User: How does a nanobody grip a site where greasy side chains lie among polar groups and exposed backbone? The target is NrdH-redoxin from Micromonospora.

Target sequence: MITKLFTFGYGQTCPFTGRKLDDHYATITAATEAECTALMVNLFGAGWAFPYDTPEAAGVDRFGLTEHLRLTVGPAADASREAP

Starting nanobody: QVQLQESGGGLVQPGGSLRLSCTASESTSRIYLMGWYRQISGKERELVARILLEDGMTDYSDSVKGRFTITRDNTKNTVYLQMNSLKRGDTAVYYCNANRLGSGSVDNIWGQGTQVTVSS

The two are predicted to dock like this:
């Protein structure tokens, strides 16, 4: 499982609530970075700024960011059996 | 594989109420978003309401805000749409939708549709 934090940057509005997301981030956990990004893009389109690996890297405490969303989607049942 | 079973449609008078249900046939472990879209005759399918299953965050179209309420029961793999103050313009086929995380992409899963008719 991989956890990514996505900051929304400046000037973004939540499509669900209408809230301004200037000092917010989303925490997405899935099997791969690609899955985390796919979830983020499906929910928010291009309306986010940068992905980070840790709260420290995202500056959560330094900038006083608020978690807007926490989403976890578990791995597919057969994901470990698929080989490239 | 996931299938969606819808119920609760029918005929109702203007001002009346209906409650739609949509149940996923298997575990919702890869489903993260569920909701309803509707197709009014002669128009394209449009969002009615959707809900994020983990935290319950909701999104409503402007045409139904204040009249419709979407809720979830994760223990039953079910979402509900309570439809109050129905108008003739709400007459449509209502489709349950679920977004499921596939391998690096998102799949849309659709129900069969249920007819809602608002008529005096």
């Amino acid at each position: 499982m991989i956890t990514k934090l996505f900051t929304f940057g400046y000037g973004q509005t939540c499509p669900f609530t209408g809230r301004k997301l200037d000092d917010h981030y989303a925490t997405i956990t899935a099997a791969t970075e690609a899955e985390c990004t796919a979830l983020m893009v499906n929910l928010f389109g291009a309306g986010w700024a940068f992905p980070y690996d840790t709260p420290e890297a995202a500056g959560v405490d330094r900038f006083g960011l608020t978690e807007h969303l926490r989403l976890t989607v578990g791995p597919a049942a057969d994901a470990s059996r698929e080989a490239p | 594989q996931v299938q969606l079973q819808e119920s609760g449609g029918g005929l109702v008078q203007p001002g009346g109420s209906l409650r739609l249900s949509c149940t996923a046939s298997e575990s919702t472990s890869r489903i993260y978003l569920m909701g309803w879209y509707r197709q009014i005759s002669g128009k394209e399918r449009e969002l009615v309401a959707r809900i994020l299953l983990e935290d319950g965050m909701t999104d409503y179209s402007d045409s139904v805000k204040g009249r419709f309420t979407i809720t979830r029961d994760n223990t039953k793999n079910t979402v509900y749409l309570q439809m109050n103050s129905l108008k003739r313009g709400d007459t449509a086929v209502y489709y349950c939708n679920a977004n499921r995380l596939g391998s690096g992409s998102v799949d849309n899963i659709w129900g069969q549709g249920t007819q809602v008719t608002v008529s005096s």

Expert: It has to cover nonpolar surface without stranding polar groups. The target offers a helical stretch with E35, A38, L39, N42 and L43, a strand from L69 to V73, and loop residues F16, G74 and P75. All structures and binding outcomes here are computational estimates, and none has been measured. Numbering runs sequentially along each chain, without an antibody scheme. Edits are always to the binder, and the template is the best design so far.

User: Should I expect S29K+L33V+M57V to boost binding?

Expert: No, expect a steep decline. The mutant cannot be placed reliably on the target. In the template, binder L33 and M57 both lean on target F16, and M57 also reaches T17 and H68. Shorter valines may lose that reach, though the lysine in CDR1 could also contribute.

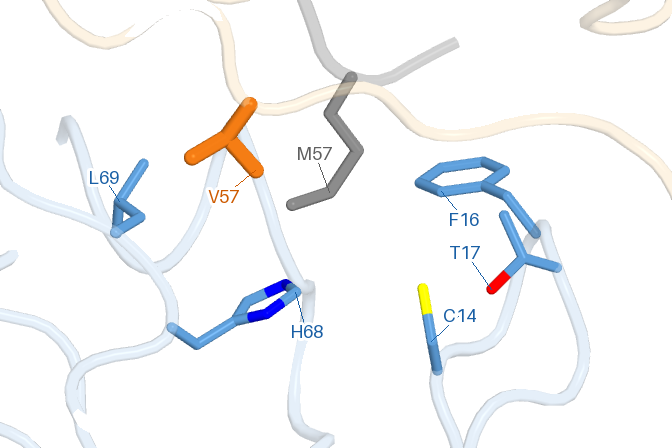
M57V near target F16, T17 and H68, with the old side chain gray, the new one orange and target residues blue. Each close-up shows one of several predicted models, with close polar atoms joined by dashes; the description keeps to bonds found in a majority of the models.

User: Is Y32M+L33M+L52V expected to be affinity-enhancing or affinity-reducing?

Expert: Expected to be strongly reducing, with no dependable pose. Binder Y32 in CDR1 covers target L39, L43, L71 and V73 and hydrogen-bonds to N42, while L33 and L52 meet F16. Trading a ring for flexible methionine and shortening position 52 plausibly loosens this nonpolar cluster.

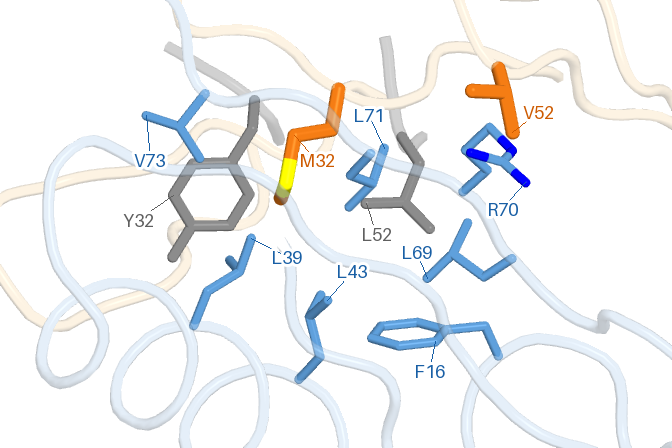
Y32M and L52V among target F16, L39, L43, L71 and V73.

User: How does R50L+T58L+V106L stack up against the template on binding?

Expert: Far behind it in the prediction, and its placement is uncertain. Binder R50 in CDR2 rests against target F16, T58 grazes it, and V106 in CDR3 meets N42. Extra leucines evidently don't guarantee a better fit, but the culprit is unclear.

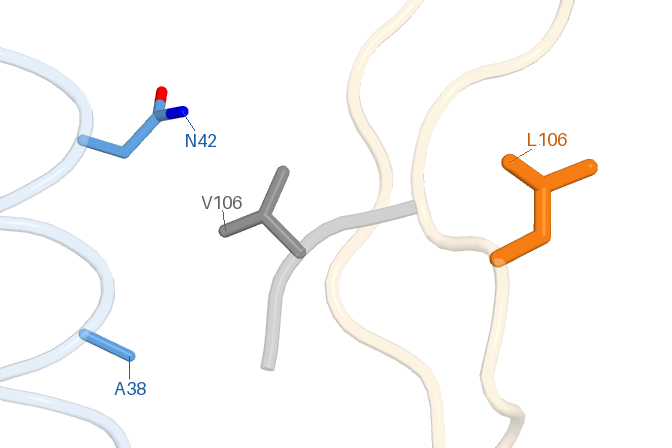
V106L, overlaid on the template's pose, near target A38 and N42.

User: Does Y32F+L33W improve complementarity at the interface?

Expert: Yes, predicted binding improves, and this becomes the template. Binder F32 lacks tyrosine's hydroxyl and touches target L39 and N42. W33 keeps leucine's contact with target F16, adds L43 and takes over hydrogen bonding to N42. An indole offers both a broad face and an NH donor, which may suit this mixed surface. Binder S29 also gains a backbone hydrogen bond with target G74, while R50 and L52 leave F16.

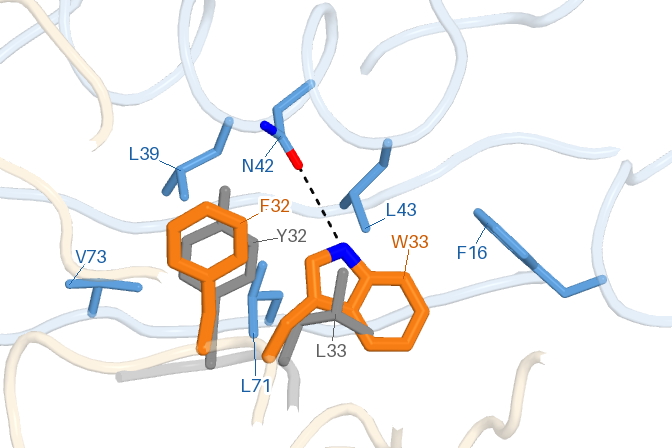
Y32F and L33W beside target F16, L39, N42 and L43.

User: Which better describes R30F+V106L: a stronger binder than the template, or a weaker one?

Expert: A much weaker one, by prediction, with no trustworthy pose. Binder R30 in CDR1 forms a salt bridge with target E35 and hydrogen-bonds to the G74 backbone. Phenylalanine can do neither, although V106L, beside target N42, may share the blame.

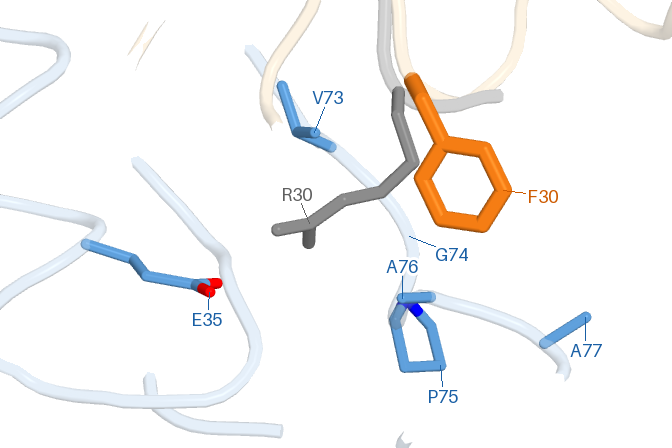
R30F, overlaid on the template's pose, near target E35, G74 and P75.

User: Does R30K+F32I give better affinity than the template has?

Expert: No, far poorer predicted affinity, and no clear docking arrangement. Lysine keeps the charge that pairs with target E35 but lacks arginine's spread of hydrogen-bond donors. Isoleucine removes the flat ring against target L39 and N42. Either could matter.

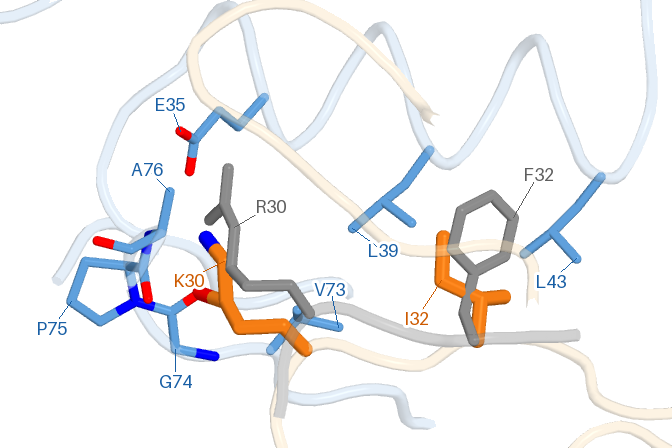
R30K and F32I near target E35, L39 and G74.

User: Should I expect F32G+D59I to boost binding?

Expert: No, expect a large drop, with the pose unresolved. Glycine strips away the side chain facing target L39 and N42, probably leaving a gap. Binder D59 in CDR2 lies against target F16, and any effect of isoleucine there cannot be separated out.

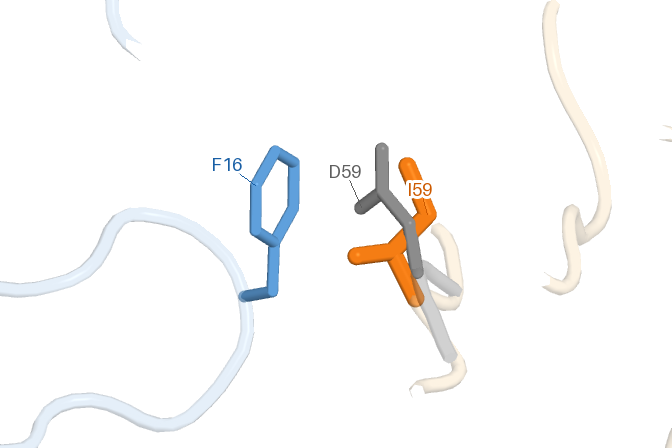
D59I, overlaid on the template's pose, beside target F16.

User: Is D55I+L101V+S103A expected to be affinity-enhancing or affinity-reducing?

Expert: Expected to be enhancing, so all these edits join the template. Binder position 55 in CDR2 still touches target L69, now with a hydrocarbon in place of a carboxylate, plausibly a better match. In CDR3, V101 keeps leucine's contacts with target E35, L39 and V73, and position 103 has no persistent partner before or after. No edit can be credited alone.

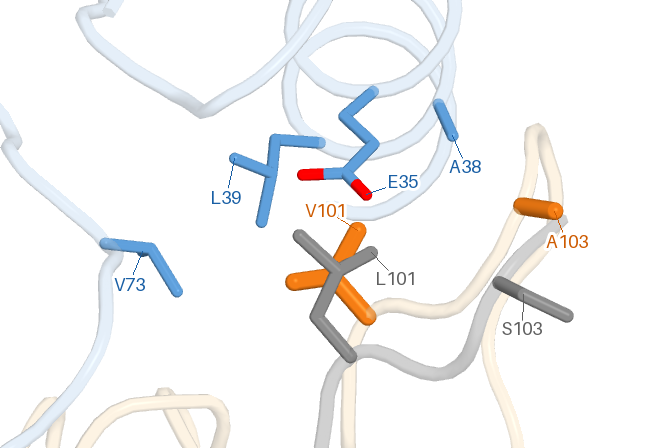
L101V and S103A near target E35, A38, L39 and V73.

User: How does R30N+L52M+I55T stack up against the template?

Expert: Far behind it on predicted binding. Binder N30 touches target A76 but gives up the E35 salt bridge, T55 only skims L69 and R70, and M52 keeps the L43 contact. Binder W33 also loses its hydrogen bond to target N42. New bonds from the CDR3 backbone to E35 apparently don't compensate.

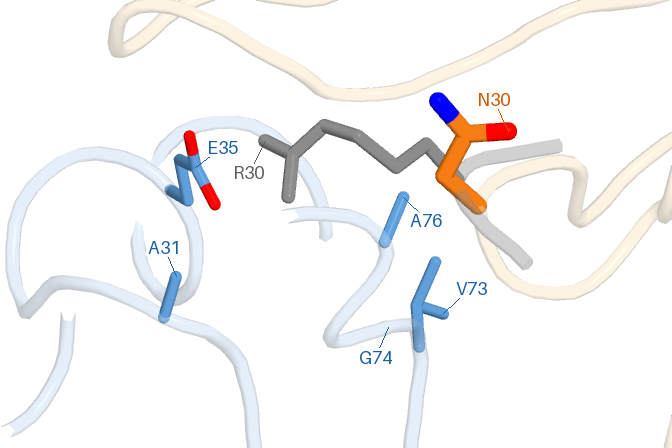
R30N near target E35, G74 and A76.

User: Does S29G+F32L improve complementarity with the target?

Expert: No, modelled binding worsens sharply. Binder S29 hydrogen-bonds to the target G74 backbone and touches P75, whereas glycine only brushes V73 and G74, perhaps because the loop is floppier. Binder L32 keeps target L39 and N42 and adds L71, so a wider reach need not mean a better design.

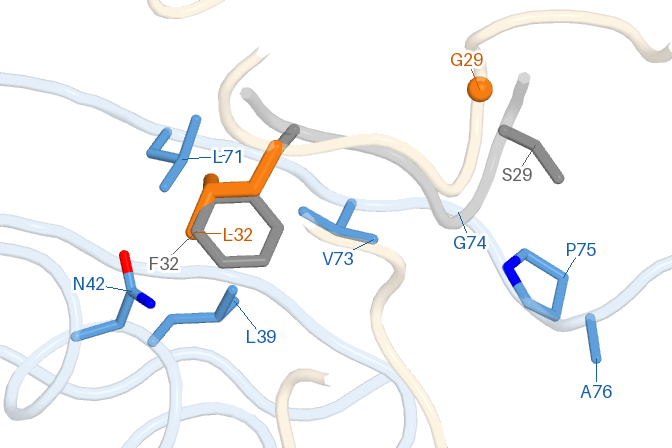
F32L and S29G near target L39, N42, L71 and G74.

User: Is S27Y+S29R+V106M a stronger binder than the template, or a weaker one?

Expert: A far weaker one, as predicted. Binder R29 loses serine's hydrogen bonds to target G74, which seems the likeliest cost. Position 27 stays without a lasting contact, and M106 shifts from target A38 to L39 while keeping N42.

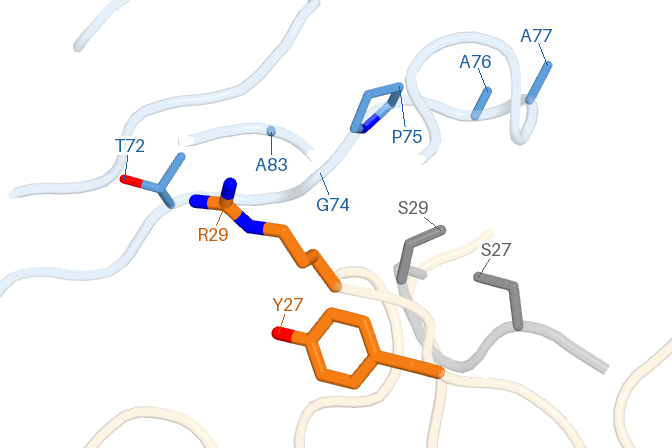
S29R and S27Y near target T72, G74 and P75.

User: Does E54D+D59Y give better affinity than the template has?

Expert: No, much poorer computed affinity. Binder E54 in CDR2 only skirts the target strand, while D54 contacts L71 and hydrogen-bonds to the T72 backbone. Y59 touches target F16, as aspartate does. These contacts don't explain the decline.

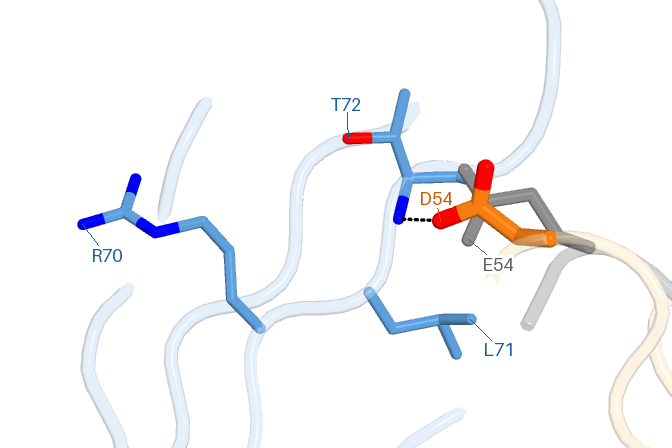
E54D beside target R70, L71 and T72.

User: Should I expect S29P+F32L+D59R to boost binding?

Expert: No, expect a severe decline, and no reliable pose. Proline has no backbone NH and restricts the loop where binder S29 bonds to target G74. The mutant also removes the ring against target L39 and reverses the charge beside F16, so several causes are possible.

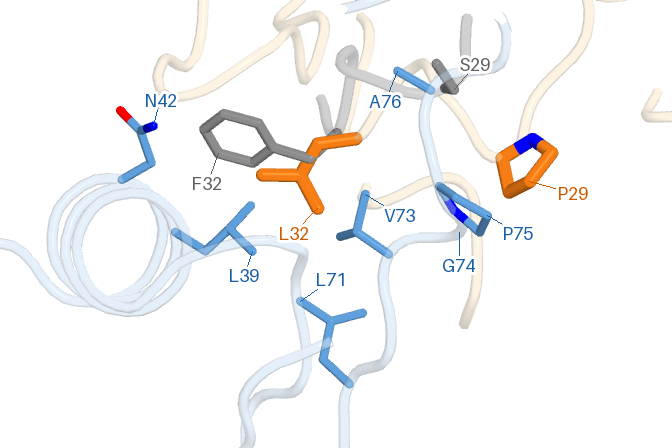
F32L and S29P near target L39, N42, G74 and P75.

User: Is E54Q+D107Q expected to be affinity-enhancing or affinity-reducing?

Expert: Expected to be enhancing, and it becomes the template. Where glutamate is marginal, binder Q54 settles against target L71 and V73, perhaps because a neutral amide is cheaper to bury. Position 107 in CDR3 has no steady contact either way, yet may contribute indirectly. Binder L52 gains target L71, and the A103 and G104 backbone bonds to E35, while V106 leaves N42.

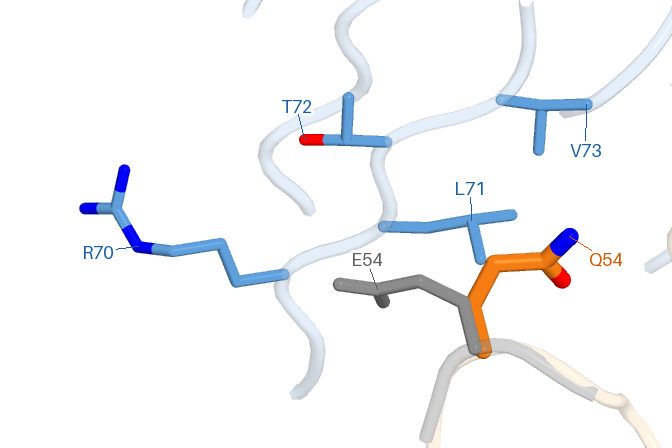
E54Q beside target R70, L71, T72 and V73.

User: How does S29N+G102I stack up against the template?

Expert: Behind it in predicted binding. Binder N29 keeps the backbone bond to target G74 and adds contact with G74 and P75. Position 102 in CDR3 only grazes target E35, before and after. Binder M57 loses target L69 while V106 regains N42, so the contacts give no clear explanation.

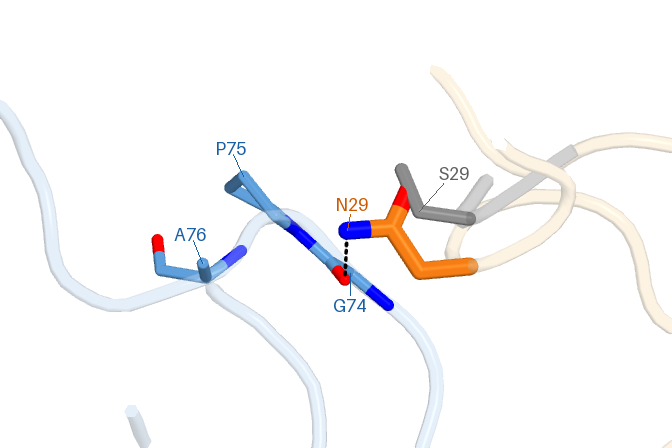
S29N near target G74, P75 and A76.

User: Does S29R+Q54H+I55R improve complementarity at the interface?

Expert: No, predicted binding worsens greatly, and the pose is undefined. Arginine at binder position 55 would bring charge against target L69, and histidine changes the shape facing L71 and V73. S29R again puts a bulky side chain by target G74. Any of these could disturb the fit along the strand.

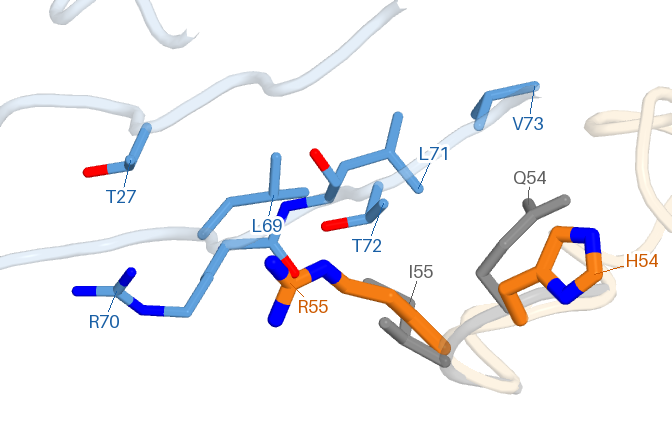
Q54H and I55R, overlaid on the template's pose, along target L69 to V73.

User: Is G102I+S105N a stronger binder than the template, or a weaker one?

Expert: Neither; it is predicted to bind about equally, and the template stays. Binder I102 still just grazes target E35, and N105 loses serine's faint touch on A38. These CDR3 positions seem tolerant, which hints that S29N is the costly edit in S29N+G102I.

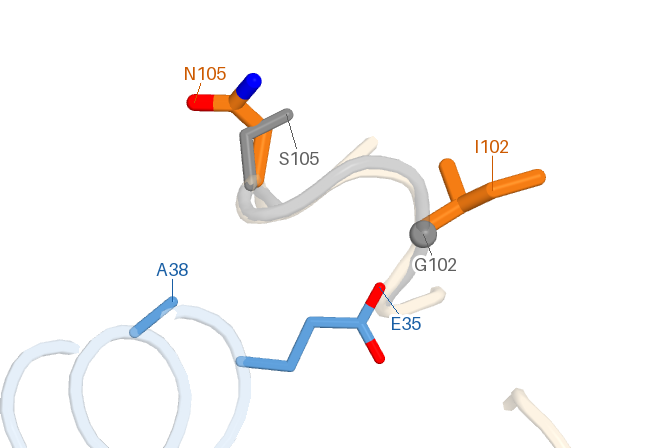
G102I and S105N near target E35 and A38.

User: Does F32I+I55A give better affinity than the template has?

Expert: No, far poorer predicted affinity. Binder F32 spans target L39, N42 and V73, but isoleucine keeps only L39, and A55 hardly reaches L69. Binder L52 also loses target L43, and V101 loses L39. The smaller side chains appear to leave the nonpolar surface underfilled.

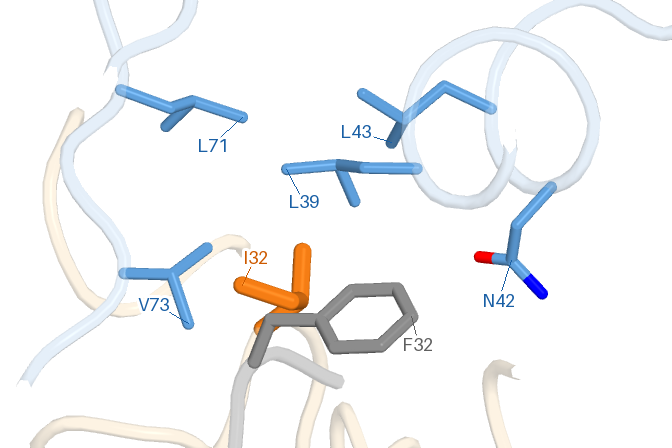
F32I among target L39, N42, L43, L71 and V73.

User: Should I expect S29G+D59Y to boost binding?

Expert: No, expect a large decline. Binder G29 keeps the backbone bond to target G74, and Y59 still meets F16, so the edited positions reveal little. Elsewhere, binder R30 shifts its contacts, M57 loses target L69, and A103 loses its bond to E35. Both edits also appear in other poor mutants, but never alone.

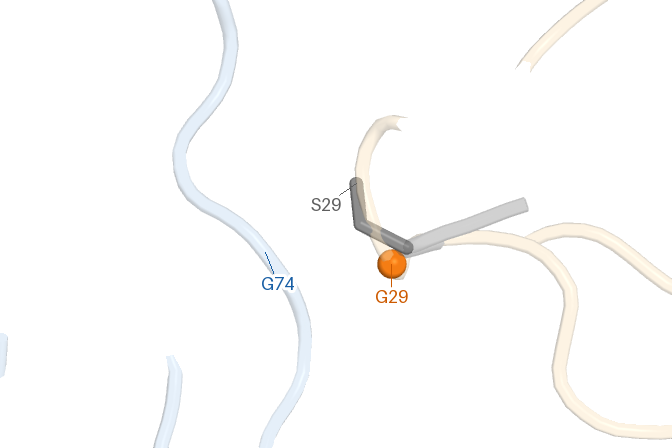
S29G beside target G74, with the template overlaid on the mutant's pose.

User: Which design comes out best overall?

Expert: The one carrying Y32F+L33W+E54Q+D55I+L101V+S103A+D107Q. It is predicted to bind far better than the starting nanobody, and its interface is modelled with confidence.

Final sequence: QVQLQESGGGLVQPGGSLRLSCTASESTSRIFWMGWYRQISGKERELVARILLQIGMTDYSDSVKGRFTITRDNTKNTVYLQMNSLKRGDTAVYYCNANRVGAGSVQNIWGQGTQVTVSS

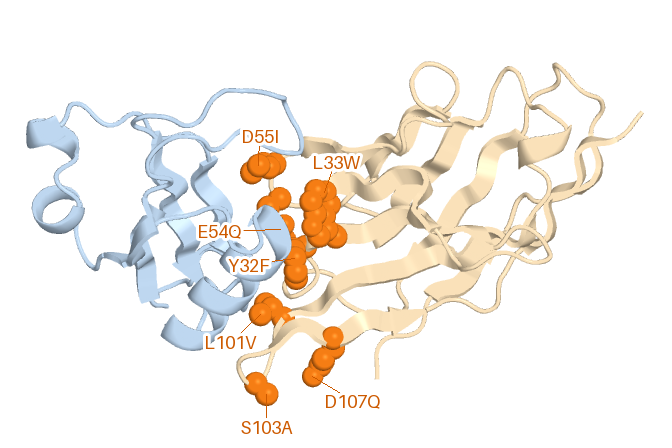
The whole final complex, with the target pale blue, the binder pale orange and side chains that differ from the start as orange spheres.

User: What does this target want from a binder?

Expert: The predictions favor an aromatic center in CDR1: binder F32 over target L39, N42 and V73, and W33 against F16 and L43 with a hydrogen bond to N42. Along the target strand they favor uncharged CDR2 side chains of sufficient length, with L52 and Q54 on L71, and I55 and M57 on L69. In CDR3, compact V101 meets target E35, L39 and V73, and the backbone at 103 and 104 bonds to E35.

At the edges, they favor keeping binder S29, whose backbone bonds to target G74, D59 beside F16, and R30, although its final contact is with P75 and the earlier salt bridge is no longer evident. Because every mutant combines edits, these preferences are inferences. The predictions argue against replacing those edge residues, removing the ring at 32, putting something small or charged at 55, and enlarging V106.